The target is a bacterial thymidylate kinase: MGGKLIVFEGVEGCGKTSQMQLCSQWLESLGVSVVVTREPGGTELGLHLRRLLLEKAEDKPVAEVTELLLYAADRSQHVEQELKPNLAAGKYILCDRYTDSTIAYQGYGRGLNMSLINQLNYIATAGLESDLTIWLDIDVEVGLTRKRGDGIALDRIEQETIAFHRRVQQGYAELAASYPSRIVRVDGSLSKEAVQQVIQEILRVHLKGLP

The starting design is a 76-residue minibinder: MNDLEEFYRMFLSIVQKIAENDDEDEFREEFSALKKALDKYGYQDLASAFKEALYLLLEASGNINEDFFKDLFSSQ

Computed backbone of the complex, before any changes:
Amino acid sequence: MGGKLIVFEGVEGCGKTSQMQLCSQWLESLGVSVVVTREPGGTELGLHLRRLLLEKAEDKPVAEVTELLLYAADRSQHVEQELKPNLAAGKYILCDRYTDSTIAYQGYGRGLNMSLINQLNYIATAGLESDLTIWLDIDVEVGLTRKRGDGIALDRIEQETIAFHRRVQQGYAELAASYPSRIVRVDGSLSKEAVQQVIQEILRVHLKGLP
Amino acid sequence: MNDLEEFYRMFLSIVQKIAENDDEDEFREEFSALKKALDKYGYQDLASAFKEALYLLLEASGNINEDFFKDLFSSQ
């Protein structure tokens, strides 16, 4: 059984963390070797980059193009140090965010040049694409309410306006429409258990070799 | 030309050297070459973004050398 890169995408509060934990447990119960990781922050250098990118900079906000360059640098490190070696070892990878996040957030959300984003994604990944991306589709206001109810301080991205997050969600919708064989929408408003059942069926259909 | 690809790969090489705690002299010449190339080809907004990204990375990793950074990016 070869390695598979399975990416989870969505706006904040859409349930990626809990669904990925359940998926990991399920795949392990089937005898599949699983690595759970994230972007940014999936490597030692990536932890520093994650702090830079998500911590609030009260006095000097990070310029948007600088932000994009740092996300792509984190991705490059993560692809080389974590993704490629684990795929070559035949492992399944569950990855919290990947190239589609940059398109949705920096492209649709911030309005940065899409040609630039696509080039940086290609350079950072050396062309490595997900085998499957699961988009957890939830209403933006519901997702933000969930995050604010956690008692955890909002990061820089979570503090953006509702209008920003609506553009991000539109970005995911357009990506899913453009790449239906790679990006599969899941209704994130269903119960936690129902969402997981849908995800498991999607994996069985798309990834041969699962019982 | 894939000018962006060449420039960004030079930047990623510098980022890797910072991650490995390489001697600052080793990436000084690489970054000066990158800056010169960006200035020559009219990528000034990217040059500013590369400088800011490098500074932030050095600060976050604890490898700040303000004199090195100032010398490297001092303008005429």

The site is a largely helical, hydrophobic surface with polar edges. The binder's first helix lies along target A73, S76, L120 and I123, while its third covers target L49, L52, T66, L69 and L70 and reaches H48. Every structure and binding effect here is a computational prediction, not a measurement.

## Candidate 1: positions 11, 50 and 53

With F11M, F50W and A53W, predicted affinity falls sharply from the starting design. Binder F11 originally grazes target L69 and A73, while F50 rests on L69 and A53 on L70. The variant has no reliable docked structure. Two tryptophans may overcrowd this patch, but no edit is tested alone.

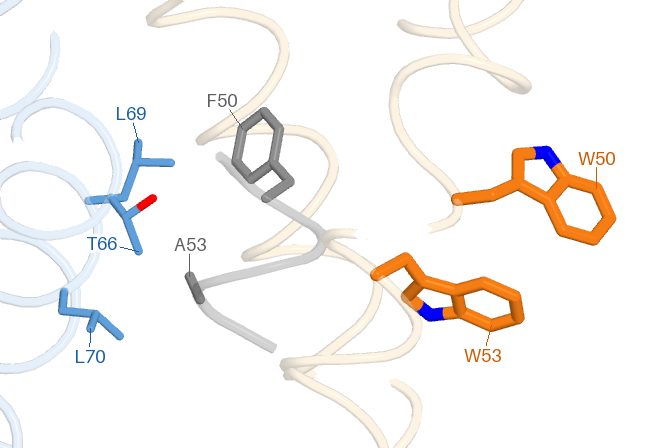
A53W and F50W overlaid on the starting pose near target T66, L69 and L70, with old side chains gray, new ones orange and target residues blue. These views use one predicted model apiece and draw its polar contacts as dashes; some don't hold up in repeat predictions, and the text doesn't count them.

## Candidate 2: positions 46, 52 and 60

Under L46I, E52A and A60R, interaction is predicted to be strongly disfavoured. In the starting design, binder L46 brushes target V65, E52 hydrogen-bonds to T66, and A60 sits by H48 and L52. The variant cannot be placed with confidence. Alanine cannot make the side-chain bond to T66, and arginine may repel target R51, so either could contribute.

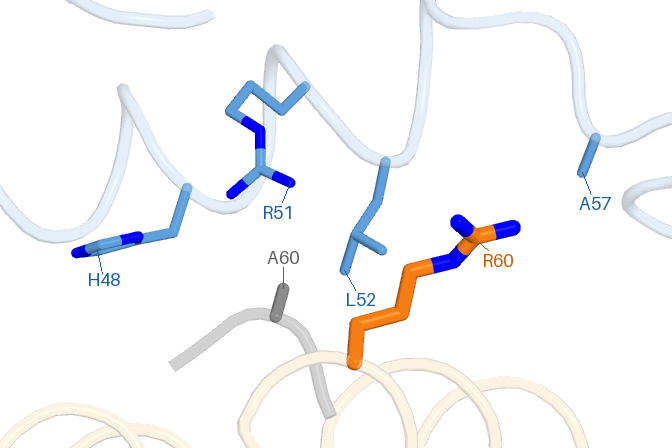
A60R beside target H48, R51 and L52.

## Candidate 3: position 61

Variant S61F is predicted to enhance affinity. The serine hardly reaches target H48, whereas phenylalanine lies against both H48 and L45, probably covering surface left bare before. Elsewhere, binder V15 meets target L45, A49 meets T66, and E52 bonds to the backbone of A63. This becomes the current lead.

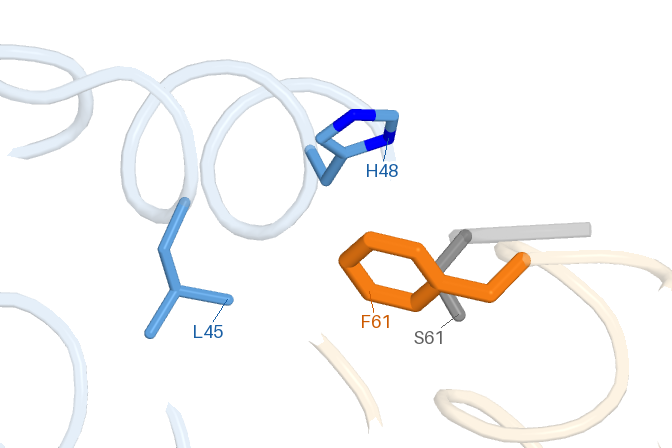
S61F with target L45 and H48.

## Candidate 4: position 60

I read A60E as a predicted gain for binding. Alanine touches target L52. Glutamate keeps that contact, hydrogen-bonds to H48 and forms a salt bridge with R51. Matching this basic edge with an acid apparently outweighs a lost contact between binder L57 and target L49. The edit carries forward.

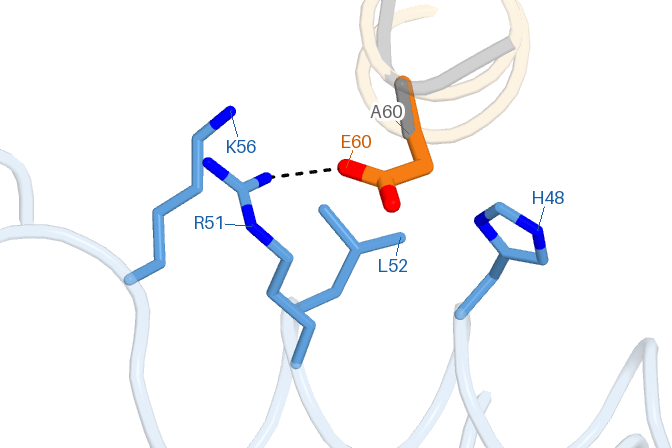
A60E among target H48, R51, L52 and K56.

## Candidate 5: positions 8, 12, 49 and 52

With Y8F, L12M, A49G and E52Q, computed affinity rises. Binder position 8 gives up its hydrogen bonds to the target backbone and its contact with L69, but now reaches A73, S76 and A124 alongside A72, L120 and I123. That mostly nonpolar pocket plausibly suits a plain ring.

M12 covers target A73 and S76 as leucine did, and G49 loosens contact with V65 and T66. Binder Q52 keeps the bonds to target T66 and A63 and adds one to the backbone of P61, something its amide can donate and glutamate cannot. All four edits join the current lead, with the credit unassigned.

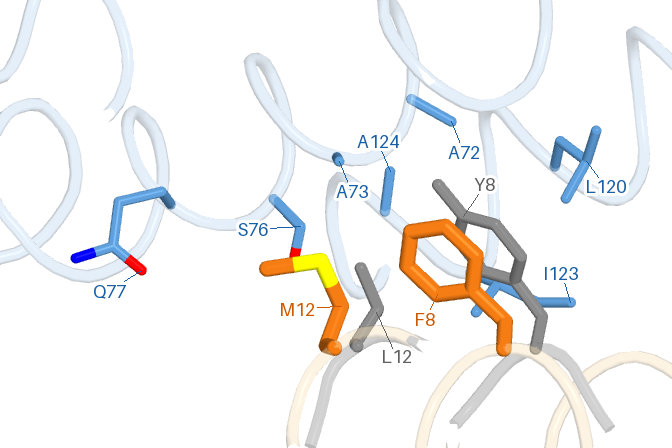
Y8F and L12M near target A72, A73, S76, L120, I123 and A124.

## Candidate 6: positions 2, 27 and 40

Under N2S, F27L and K40A, interaction is predicted to be favoured. These binder positions, one in a loop and two in the second helix, make no lasting contact with the target before or after, so contacts do not explain the result. All three carry forward.

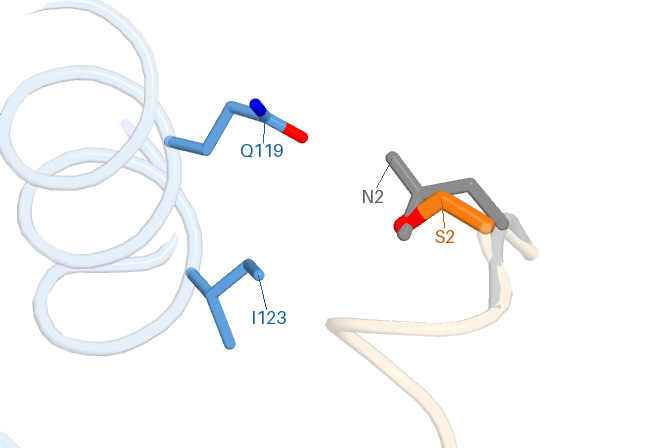
N2S, with target Q119 and I123.

## Candidate 7: positions 48, 49, 56 and 61

The variant with S48A, G49P, L56A and F61W is predicted to lower affinity greatly. Binder position 48 loses its faint touch on target T66, and shortening L56 gives up target V62. P49 meets target V65, but proline may distort the third helix. W61 keeps phenylalanine's partners, so I suspect the proline or the shortened leucine, though neither is isolated.

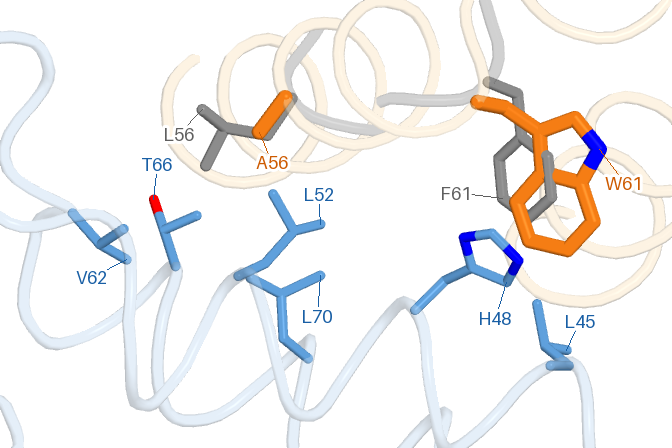
L56A and F61W near target L45, H48, L52 and V62.

## Candidate 8: positions 4, 5, 56 and 57

To my eye, L4Y, E5S, L56M and L57Y add up to a predicted loss. Binder Y4 gives up target L120 and I123, S5 stays on I123, and M56 adds L70. Y57 leaves target L70 for L45 and a hydrogen bond to H48. Meanwhile, binder E60 loses H48 and F61 shifts off L45, suggesting that the tyrosine gains its contacts at its neighbours' expense.

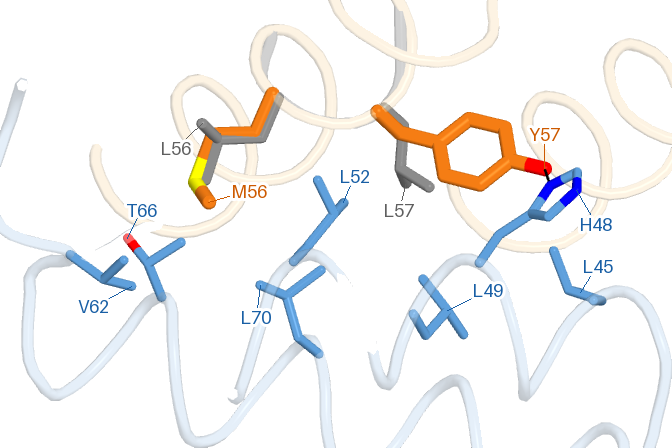
L57Y and L56M near target L45, H48, L49, L52 and L70.

## Candidate 9: positions 5, 50 and 61

With E5Y, F50R and F61A, modelled affinity drops steeply. Binder Y5 touches target I123 as glutamate did. However, R50 leaves target L69, and A61 loses L45 and H48. Removing two aromatic anchors is the likely cause, consistent with the earlier gain from S61F.

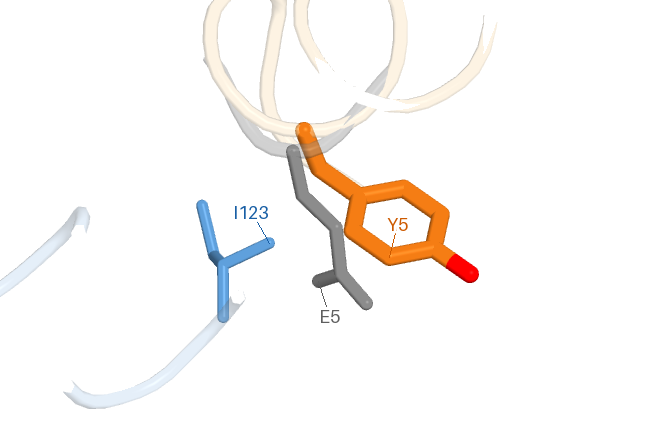
E5Y beside target I123.

## Candidate 10: position 21

Under N21G, interaction is predicted to be essentially unaffected. Neither side chain at this binder loop position engages the target, and the current lead stands.

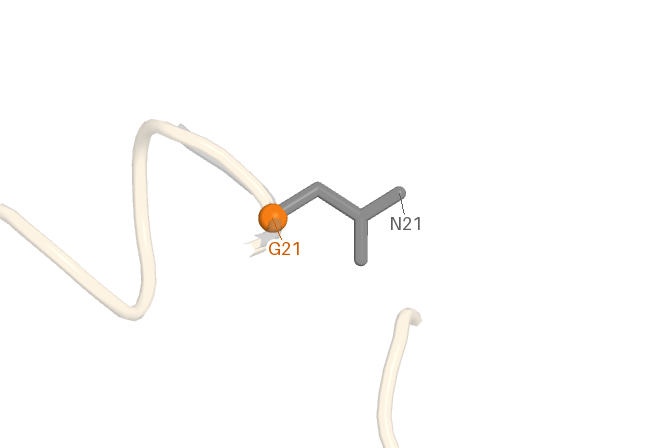
N21G, with no target residue near enough to draw.

## Candidate 11: position 45

Variant D45E is predicted to preserve affinity. The longer binder side chain turns a glancing touch on target V65 into a fuller contact, but an acid probably has little to gain from a valine. The edit is not kept.

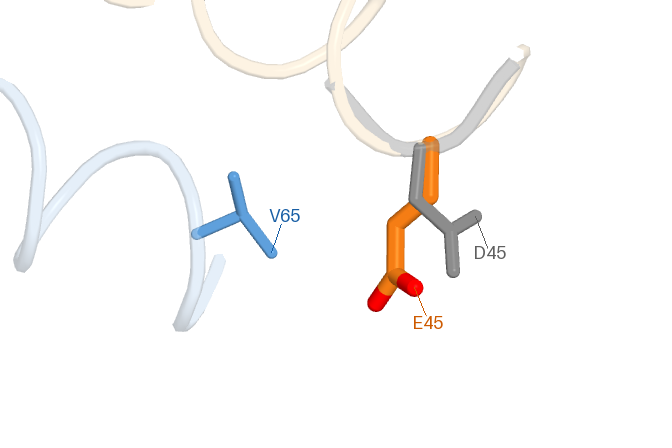
D45E beside target V65.

## Candidate 12: position 15

I see V15I as a non-event for predicted binding. Both branched side chains rest against target L45, and a new contact between binder F11 and target L69 brings no clear benefit. Valine stays.

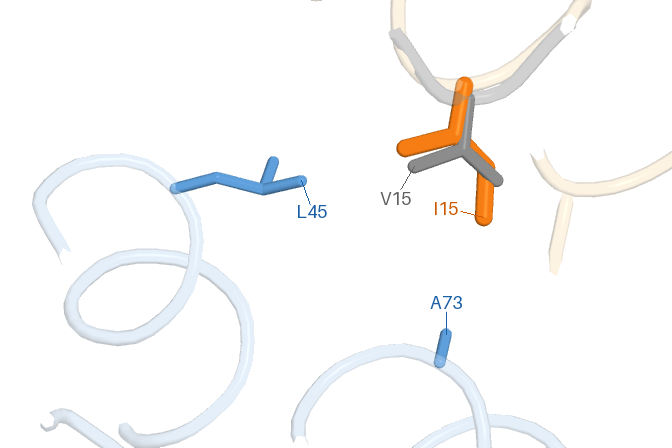
V15I near target L45 and A73.

## Candidate 13: positions 15, 45, 49 and 57

With V15I, D45E, G49A and L57V, predicted affinity stays about where it was. Binder I15 and E45 meet target L45 and V65, as they do singly. A49 settles against target V65 and T66, adding a backbone hydrogen bond to T66, while V57 draws back from L49, L52 and L70. The changes may be individually minor or may cancel, and none is kept.

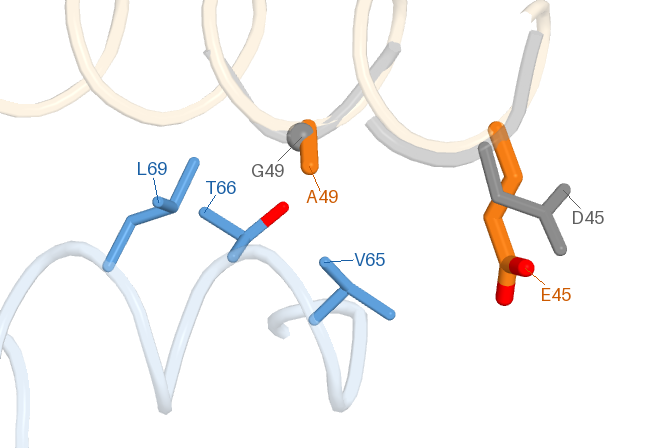
G49A and D45E near target V65, T66 and L69.

## Candidate 14: positions 45, 52, 53 and 60

Under D45N, Q52M, A53R and E60W, interaction is predicted to be heavily disfavoured, and no trustworthy complex emerges. Binder D45 only skims target V65, but methionine cannot replace the hydrogen bonds of Q52, and tryptophan cannot form E60's salt bridge. R53 would also bring a bulky charge against target L70. Any of these could be responsible.

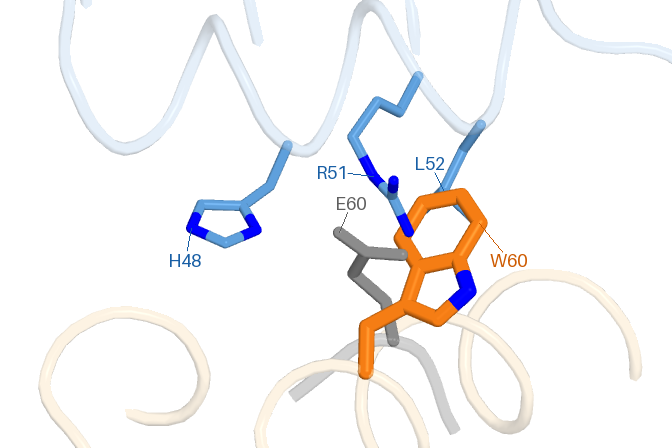
E60W overlaid on the current lead's pose near target H48, R51 and L52.

## Candidate 15: position 16

Variant Q16I comes out as affinity-preserving in the prediction. Binder Q16 hydrogen-bonds to target Q77, which isoleucine only brushes. The bond seems dispensable, perhaps because water competes for it. The current lead keeps glutamine.

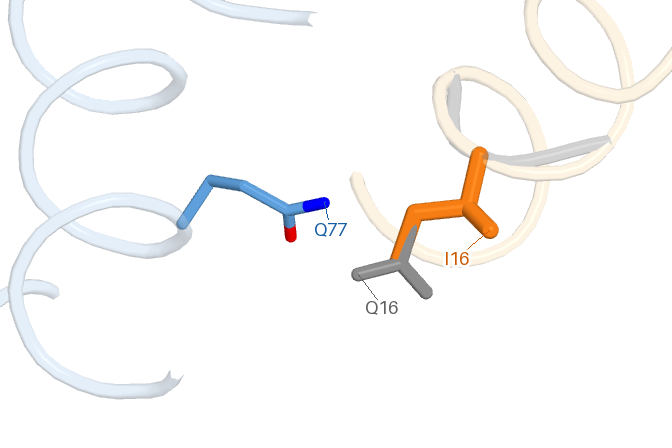
Q16I beside target Q77.

## Candidate 16: position 57

As I read it, L57V makes little difference to predicted binding. Valine only skims target L49, L52 and L70, which leucine contacts fully, while binder F11 picks up target L69. The position apparently tolerates a smaller hydrophobic residue, but the edit is not adopted.

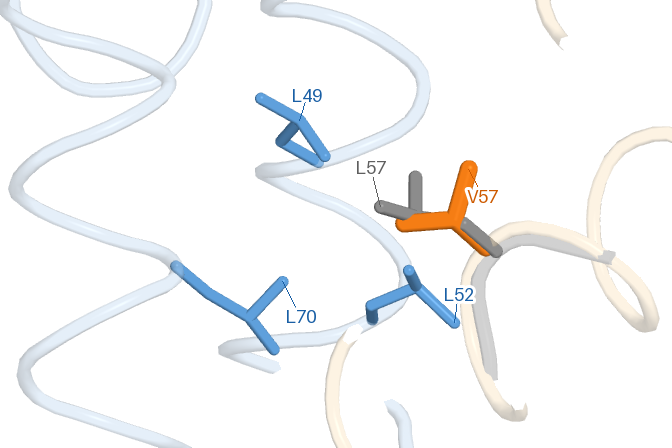
L57V facing target L49, L52 and L70.

## Candidate 17: positions 4, 11 and 50

With L4I, F11L and F50Y, computed affinity falls. Binder I4 keeps target L116 but loses Q119, L120 and I123, and L11 trades A73 for a light touch on L69. Y50 stays on target L69, while binder L57 loses target L49. Thinner packing along the first helix may explain the decline, and these edits are dropped.

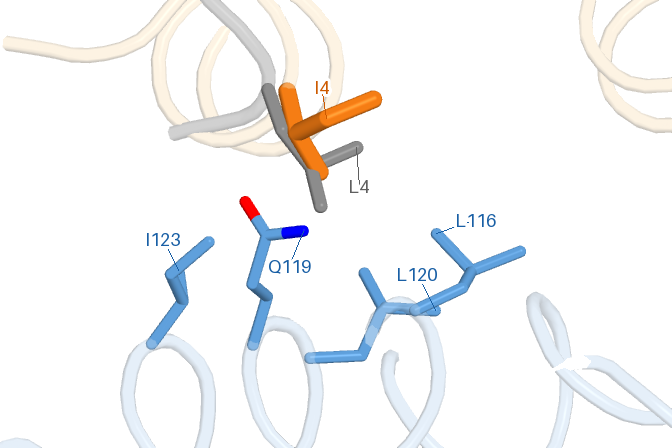
L4I near target L116, Q119, L120 and I123.

## What this target wants

The best design overall is candidate 6, predicted to bind far better than the start and with a confidently modelled interface. It carries N2S, Y8F, L12M, F27L, K40A, A49G, E52Q, A60E and S61F.

Its sequence is: MSDLEEFFRMFMSIVQKIAENDDEDELREEFSALKKALDAYGYQDLASGFKQALYLLLEEFGNINEDFFKDLFSSQ

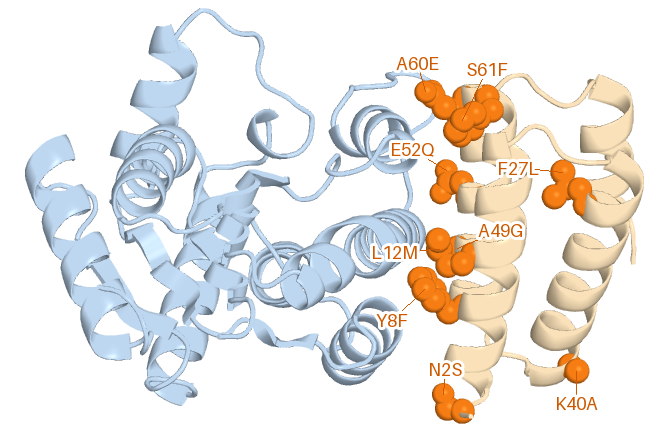
The final complex, with the target pale blue, the binder pale orange and side chains that differ from the start as orange spheres.

The predictions favour a hydrophobic face with well-matched polar edges. The clearest evidence supports an aromatic ring at binder position 61, against target L45 and H48, and glutamate at 60, paired with target H48 and R51.

Edits made in groups give softer guidance. On the first helix, they favour L4 and F8 around target L120 and I123, with F11 and M12 over A73. On the third, they favour F50 on target L69, a small residue at 53 against L70, leucine at 56 by L52 and V62, and glutamine at 52 to bond with T66 and the nearby backbone. Binder positions 15, 16, 21, 45 and 57 tolerate the single substitutions tried.

The changes to be wary of, all seen only in combinations, are bulky residues at binder positions 53 and 57, proline in the third helix, arginine or tryptophan at 60, and loss of the rings at 50 and 61 or the hydrogen bonds at 52.